A histidine on one helix of the target, a DinB family protein from Chitinophaga, forms a polar spot in an otherwise largely hydrophobic site. A second histidine lies nearby, along with phenylalanine-rich loops, and a 65-residue minibinder lays its second helix across them.

Target sequence: MKNELLAELDKNSEELFRLLSSFSHEAFNAVPFPGSWTPGQVAKHLSMSETGVAEVLFGNTRPTERPANEQVPAIRATFLDFDIKFKSPDVIDPRMQEYFQEKLIASFRDSREKLRKAIGELDLTETVADFEFPGFGFLTRQEMINFAIVHSIRHTRQLKNIAEKVLS

Starting binder sequence: PLAFFFRLNGWTKPQVYLYLFMLRFFFLNAPPEDEERRRRLRRLYDEVVRLAEERGYFDDDDFAR

A model of the two together, with the target as the first chain:
């Protein structure tokens, strides 16, 4: 279980950070087509989301009174369905502003390392007590980790599509 | 107990961000025929945004120019 989660996270990390570093500073902050986030906005979104997950994982927990992986299939199906498109204009979208590419990537790597530490060190069967996940309720650590991983996989695919359009 | 999580007690900026992201995700993906669910999620989203704005969660971004 832990080894499979770490392997999936590490495989995604290799591709994700390669993609993020492959953009020029200008392309990192350029809108590739109308309605799209820039690579910087995607990176900021992921970094903030994963920092939030890592903080919650190290917070208070309680014993789980259901199968600890109960919601994993639903979480994975939701975020790995690449035919679902998301419209994202709201106040929590990364701002329409330029990001310092190296600084943002370094901060994101730090967040990713906290997530790796949580997977390796914590009891993944316990229920996170301090954060109710909208749509899913109170999740176990392994369920929240699965969310973080598949959410990142989805946005890594988004970054691949942006890179293909920008590199031409 | 659920209502108290809406008041942002002790949450960091990343935790507020994660919560709002998930609210918006489920609001946008609620079944079209379930108007009550959409309205409930929208009201909750708006209330959390208001509280977060009052508390300065949307101020300054250290990674922007």
């Amino acid at each position: 279980m832990k080894n499979e989660l770490l392997a999936e996270l590490d495989k995604n990390s290799e591709e994700l950070f390669r993609l993020l570093s492959s953009f020029s500073h200008e392309a990192f902050n350029a809108v590739p087509f109308p309605g799209s986030w820039t690579p910087g906005q995607v990176a900021k979104h992921l970094s903030m989301s994963e920092t939030g997950v890592a903080e919650v994982l190290f917070g208070n927990t309680r014993p789980t009174e259901r199968p600890a992986n109960e919601q994993v299939p639903a979480i994975r199906a939701t975020f790995l369905d690449f035919d679902i498109k998301f419209k994202s204009p709201d106040v929590i979208d990364p701002r329409m502003q330029e990001y310092f590419q190296e600084k943002l990537i370094a901060s994101f790597r730090d967040s990713r390392e906290k997530l790796r530490k949580a997977i390796g060190e914590l009891d993944l069967t316990e229920t996170v007590a301090d954060f109710e996940f909208p749509g899913f309720g109170f999740l176990t650590r392994q369920e929240m980790i699965n969310f973080a991983i598949v959410h990142s996989i989805r946005h890594t695919r988004q970054l691949k599509n942006i890179a293909e359009k920008v590199l031409s | 107990p659920l209502a108290f999580f809406f008041r942002l007690n002790g949450w960091t900026k990343p935790q507020v961000y994660l919560y709002l992201f998930m609210l918006r995700f489920f609001f946008l993906n609620a079944p079209p025929e379930d108007e009550e669910r959409r309205r409930r999620l929208r009201r909750l989203y708006d209330e959390v945004v208001r509280l977060a704005e009052e508390r300065g969660y949307f101020d300054d971004d250290d990674f922007a120019r």

All structures and outcomes here are computed rather than measured, with effects on binding inferred from the interfaces of modelled complexes.

## Round 1: Scattered positions

Together, L2R, L23A and F63M are predicted to leave binding unchanged. Arginine loses the leucine's contact with target F138, while alanine still reaches target P134. In the binder's tail, methionine gives up a backbone hydrogen bond to target F100 and packing against K103, L104 and S107. These peripheral contacts appear dispensable, and the starting design remains the running best.

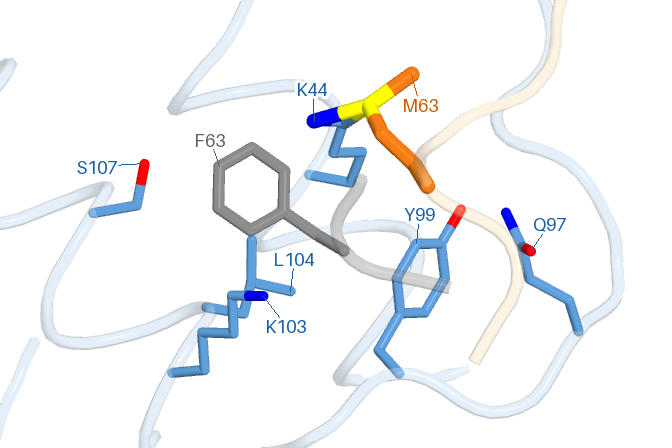
F63M near target K44, Y99, K103 and L104, with the old side chain gray, the new one orange and target residues blue. These views use one predicted model apiece and draw its polar contacts as dashes; some don't hold up in repeat predictions, and the text doesn't count them.

## Round 2: Exchanging prolines

P14V, L18P and Y45F are predicted to diminish binding severely and are discarded. Binder L18 had nestled among target V53, F131, F133 and F147, but the mutant cannot be placed reliably. Proline within a helix lacks the amide hydrogen needed for backbone bonding, making L18P the likeliest cause, although it is not tested alone.

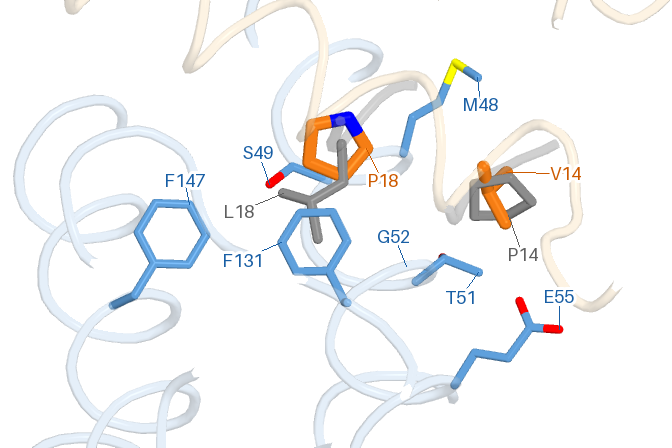
L18P and P14V with target M48, T51, F131 and F147.

## Round 3: A tyrosine hydroxyl

Y45F alone is predicted to be harmless, though it is not adopted. Removing the hydroxyl from this third-helix residue trades a hydrogen bond to target D90 for packing on V91. This points to the second-helix mutations as the source of the previous loss.

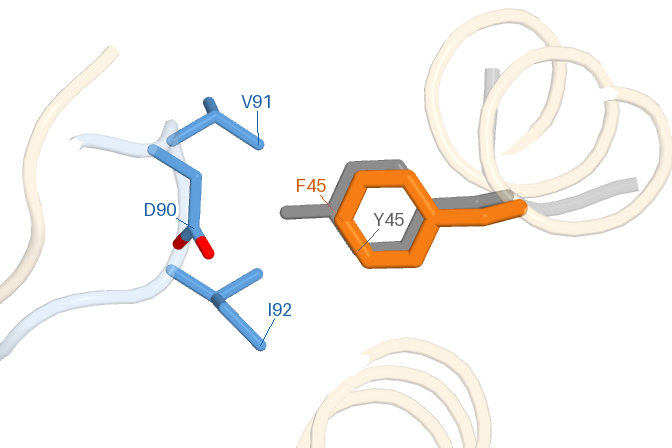
Y45F beside target D90, V91 and I92.

## Round 4: Two tryptophans

Predicted binding holds steady with P14W and N29W, so the running best stands. Binder W14 keeps the proline's contacts with target M48 and T51 and adds E55, while W29 reaches target F86. Both ends of the helix seem to accommodate bulk without profiting from it.

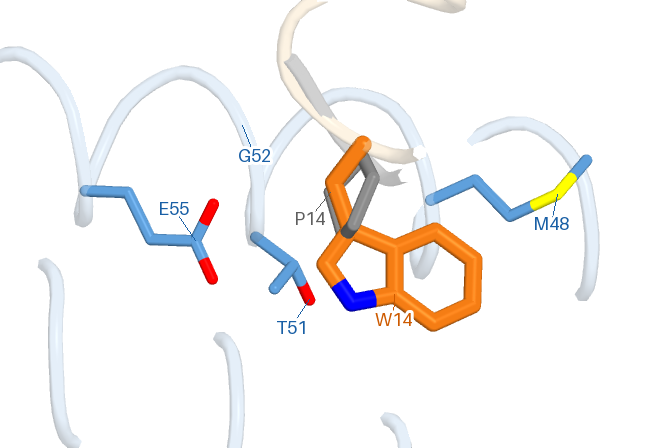
P14W beside target M48, T51 and E55.

## Round 5: Charge among aromatics

M22E is predicted to be neutral and is not retained. Glutamate lies against target F79, F133, P134 and F147, just as methionine did. Burying a carboxylate among such groups is normally costly; a new salt bridge between binder R7 and target E132 might compensate, but the local contacts do not explain the tolerance.

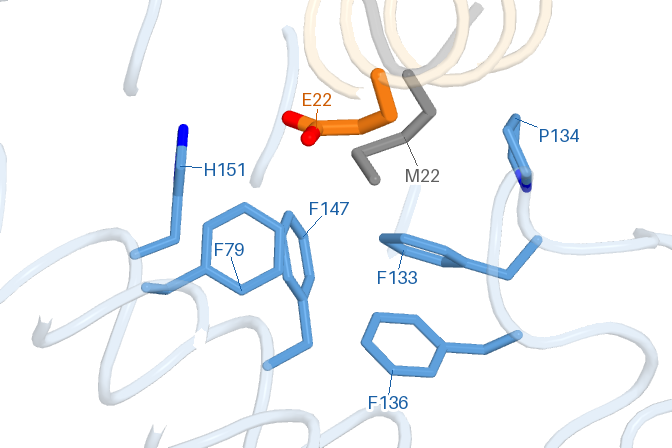
M22E among target F79, F133, P134 and F147.

## Round 6: Replacing two amides

The pair Q15F and N29R is predicted to be harmful and is dropped. Phenylalanine keeps target V56 and adds F131, while arginine rests on target T78 and I84. Binder W11 meanwhile loses its hold on target F131, so the new ring may compete with it, although an effect of the arginine cannot be excluded.

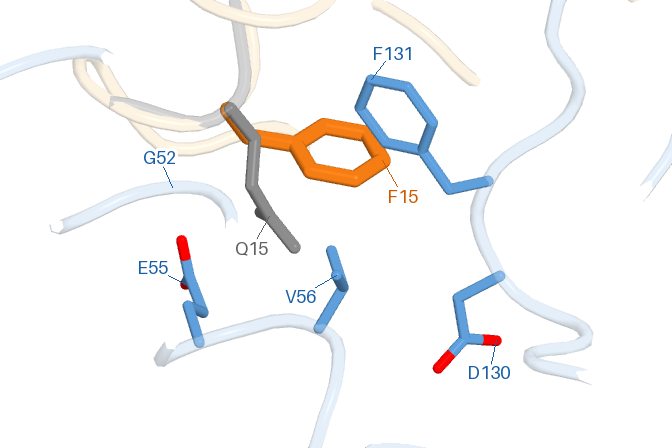
Q15F near target V56 and F131.

## Round 7: Charges facing the histidines

P14G, Y17R and F21D are predicted to diminish binding, and none is carried forward. In a shifted pose, binder R17 loses the tyrosine's hydrogen bond to target H45 and pairs with D93, while binder D21 hydrogen-bonds to target H45 and S49. Glycine loses most of the proline's packing and may loosen the helix. Their separate effects cannot be resolved here.

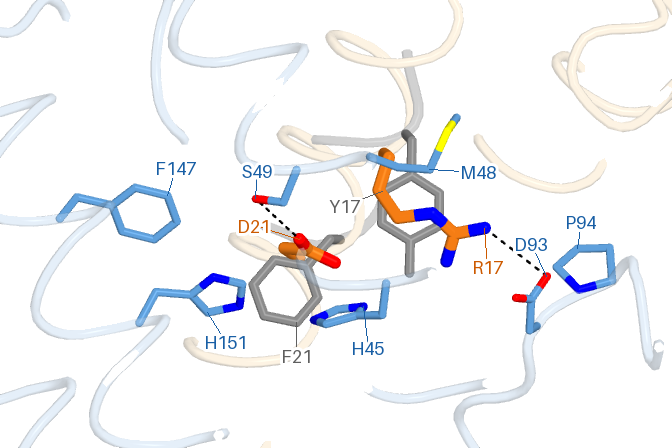
Y17R and F21D with target H45, M48, S49 and D93.

## Round 8: Leucines for rings

Y17L, F21L and F63H make little predicted difference, leaving the running best in place. The pose shifts: both leucines lose target H45, with binder L17 resting on target M48 and binder L21 on target F147 and H151. The tail histidine only grazes target F100. Rings at positions 17 and 21 thus appear replaceable.

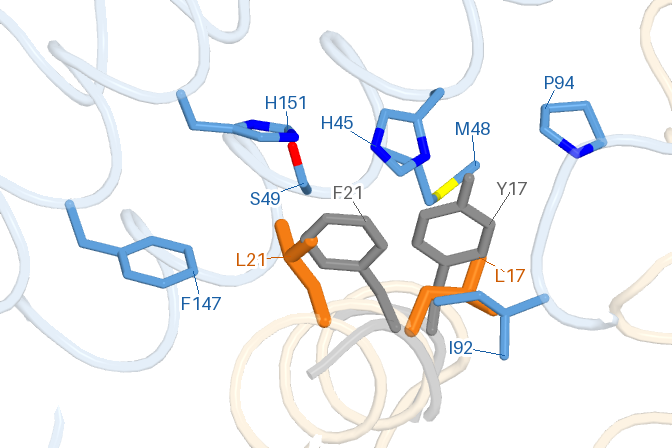
F21L and Y17L near target H45, M48, F147 and H151.

## Round 9: A flexible side chain

F25M is predicted to be harmless but is not kept. Methionine preserves contact with target F79 and F86 and exchanges T78 for I84, suggesting that a flexible hydrophobic chain serves this patch as well as a ring.

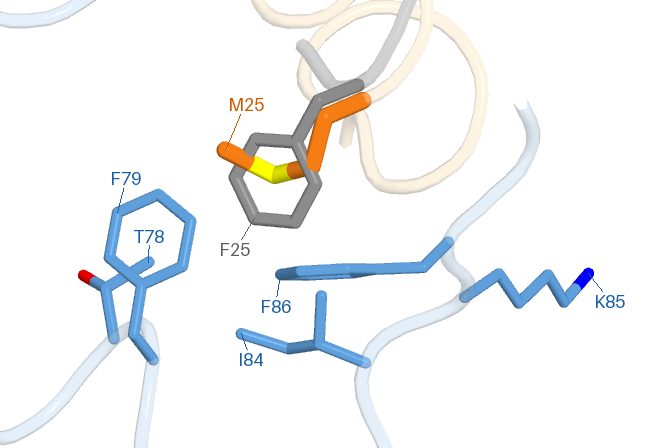
F25M among target T78, F79, I84 and F86.

## Round 10: Hydrophobic shape

Q15M with M22I is predicted to boost binding, giving a new running best. Binder M15 packs against target E55 as well as V56. Binder I22 trades target F79 for F131 while keeping F133, P134 and F147, and binder F26 takes up the F79 contact. The branched isoleucine may fit this aromatic pocket more snugly, but either mutation could supply the gain.

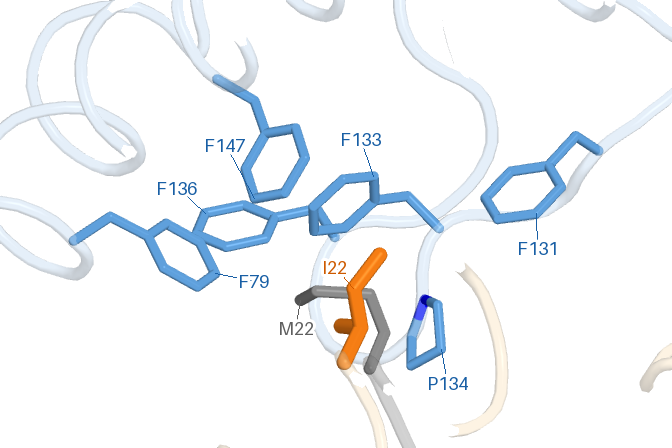
M22I among target F79, F131, F133, P134 and F147.

## Round 11: Two serines

No appreciable change is predicted for P14S and D59S, which are set aside. Binder S14 touches target T51 as proline did, and position 59 has no stable partner in either form. The proline ring seems unnecessary.

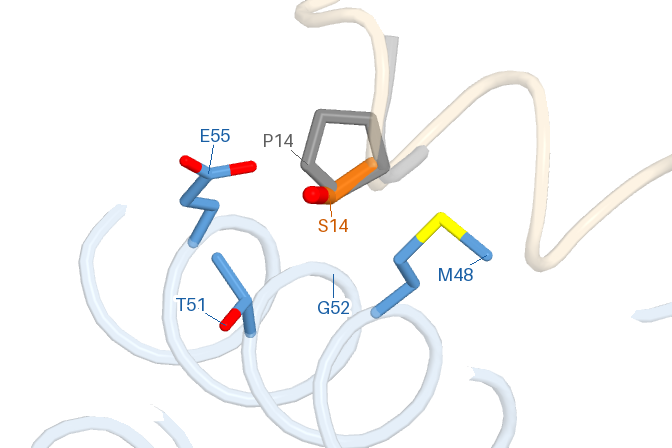
P14S beside target M48, T51 and E55.

## Round 12: A small polar substitute

K13D, F21S and D60L are predicted to be neutral together, and the running best is unchanged. Binder positions 13 and 60 make little or no contact. Serine gives up the ring's packing on target H45 and H151, while binder R24 gains contacts with target W37 and the I92 backbone, possibly offsetting the loss.

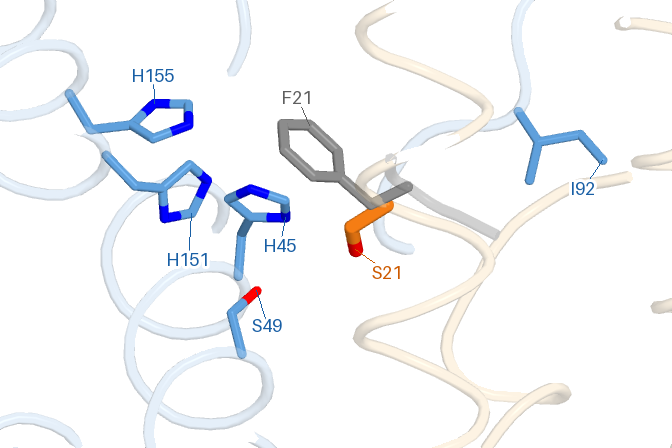
F21S near target H45, S49 and H151.

## Round 13: Redistributing bulk

Predicted binding is diminished by L20F, F21V and Y45N, so they are rejected. Binder F20 still meets target I92, but valine keeps target H45 without H151, and asparagine makes no lasting contact. Because position 21 tolerates the smaller serine, lost volume there is an insufficient explanation; valine's low helix propensity or the missing ring at binder position 45 may contribute.

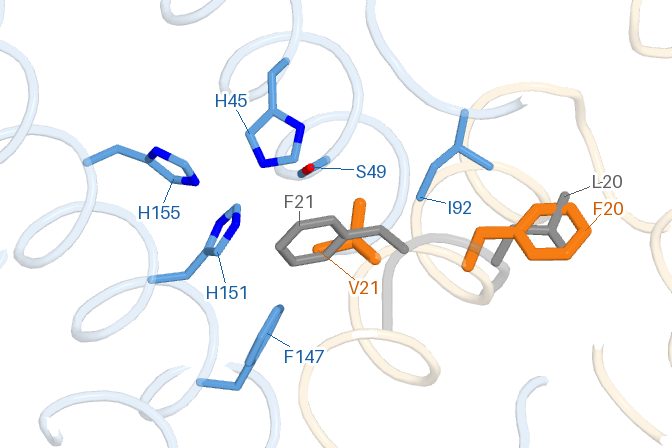
F21V and L20F with target H45, I92 and H151.

## Round 14: Aspartate in new company

P14A, F21D and F26L are predicted to be helpful and enter the running best. Alanine keeps target T51, and leucine keeps target F79 and P134 while releasing T78 and F136. Binder D21 still lies against target H45 and now hydrogen-bonds to H151. A carboxylate is a plausible partner for histidines, but its contribution is not isolated, and round 7 suggests that any benefit depends on its neighbours.

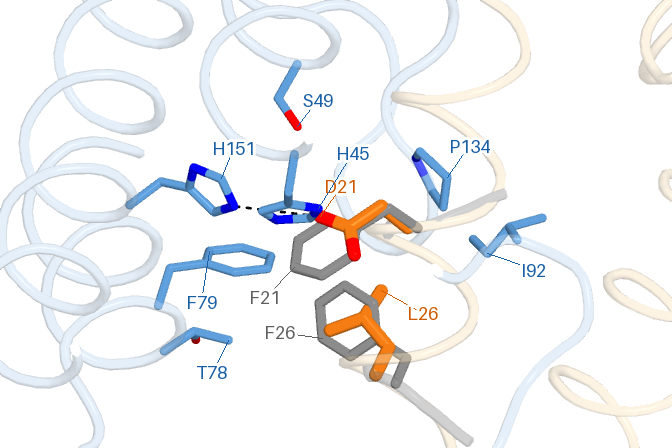
F26L and F21D with target H45, F79, P134 and H151.

## Round 15: Glycine in the tail

On its own, D61G is predicted to boost binding, and it is carried forward. A salt bridge with target R95 gives way to a hydrogen bond from the glycine backbone to that residue. Farther away, binder L28 gains a backbone hydrogen bond with target K85, and binder R38 meets target F86. Glycine's conformational freedom may let the binder settle more closely along this long target loop.

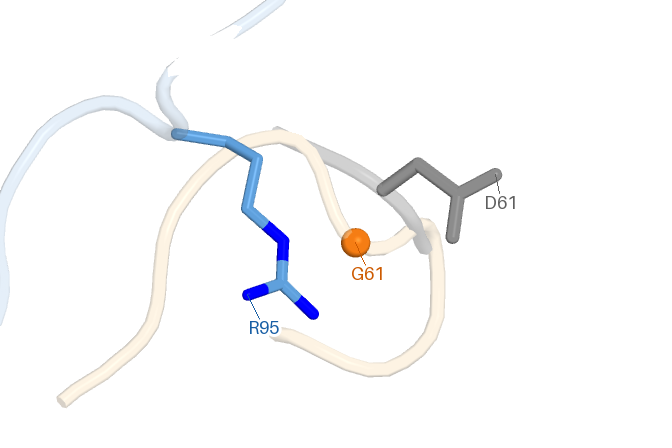
D61G beside target R95.

## Round 16: The neighbouring aspartate

D60L is predicted to be harmful and is not adopted. Neither side chain engages the target steadily, yet the contacts just gained by binder L28 and R38 disappear. The same mutation was tolerated among those of round 12, so the effect is probably indirect and dependent on context, perhaps through the shape of the tail.

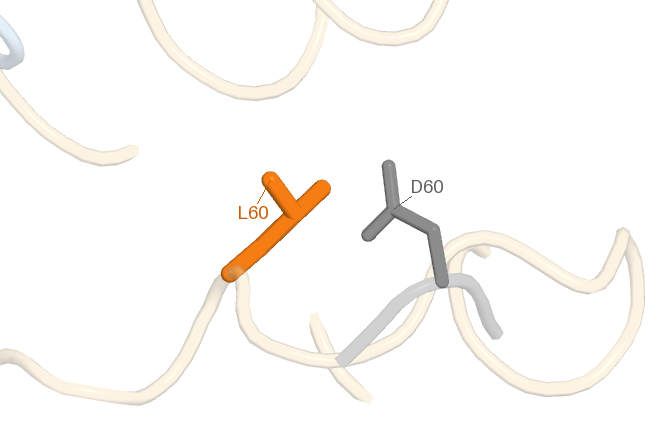
D60L, with the old binder superimposed on the new pose.

## Round 17: Trading leucine and aromatics

Combining L26Y with F63L is predicted to diminish binding, so the running best stands. Tyrosine adds packing on target F79 and a hydrogen bond to the P134 backbone. Binder F63, by now seated against target K44, M48, D93 and P94, becomes a leucine that reaches only target I92. That loss may outweigh the tyrosine's new contacts; the tolerated replacements of F63 came when the tail lay elsewhere.

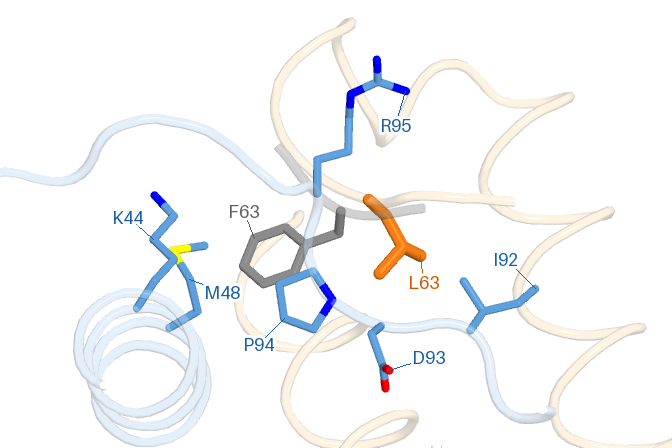
F63L near target K44, M48, I92, D93 and P94.

## What the target favors

The overall best is the design from round 15, which carries P14A, Q15M, F21D, M22I, F26L and D61G. Its interface is modelled with confidence, and its predicted binding is far better than that of the start.

Final binder sequence: PLAFFFRLNGWTKAMVYLYLDILRFLFLNAPPEDEERRRRLRRLYDEVVRLAEERGYFDDGDFAR

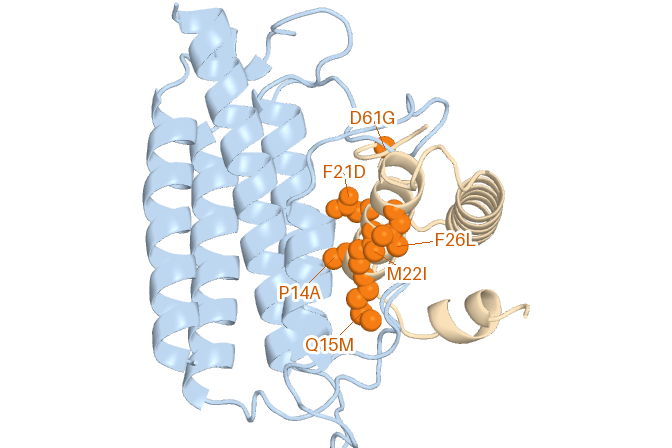
The final complex, with the target pale blue, the binder pale orange and side chains that differ from the start as orange spheres.

The predictions favor an unbroken helix with a hydrophobic face. Binder L18 and I22 fill the aromatic patch around target F131 and F147, flanked by methionine at position 15 on target V56, phenylalanine or methionine at 25 on target F79, and leucine at 26 on target P134. At the polar spot, binder Y17 and D21 between them hydrogen-bond to target H45, S49 and H151, although leucines are tolerated. Position 14 accepts side chains from alanine to tryptophan.

In the tail, the predictions favor glycine at 61, with D60 and probably F63 preserved beside it. They disfavor proline at 18 most strongly and, more tentatively, a ring at 15 or simultaneous trimming of binder positions 21 and 45, though each of these cautions rests on combined mutations.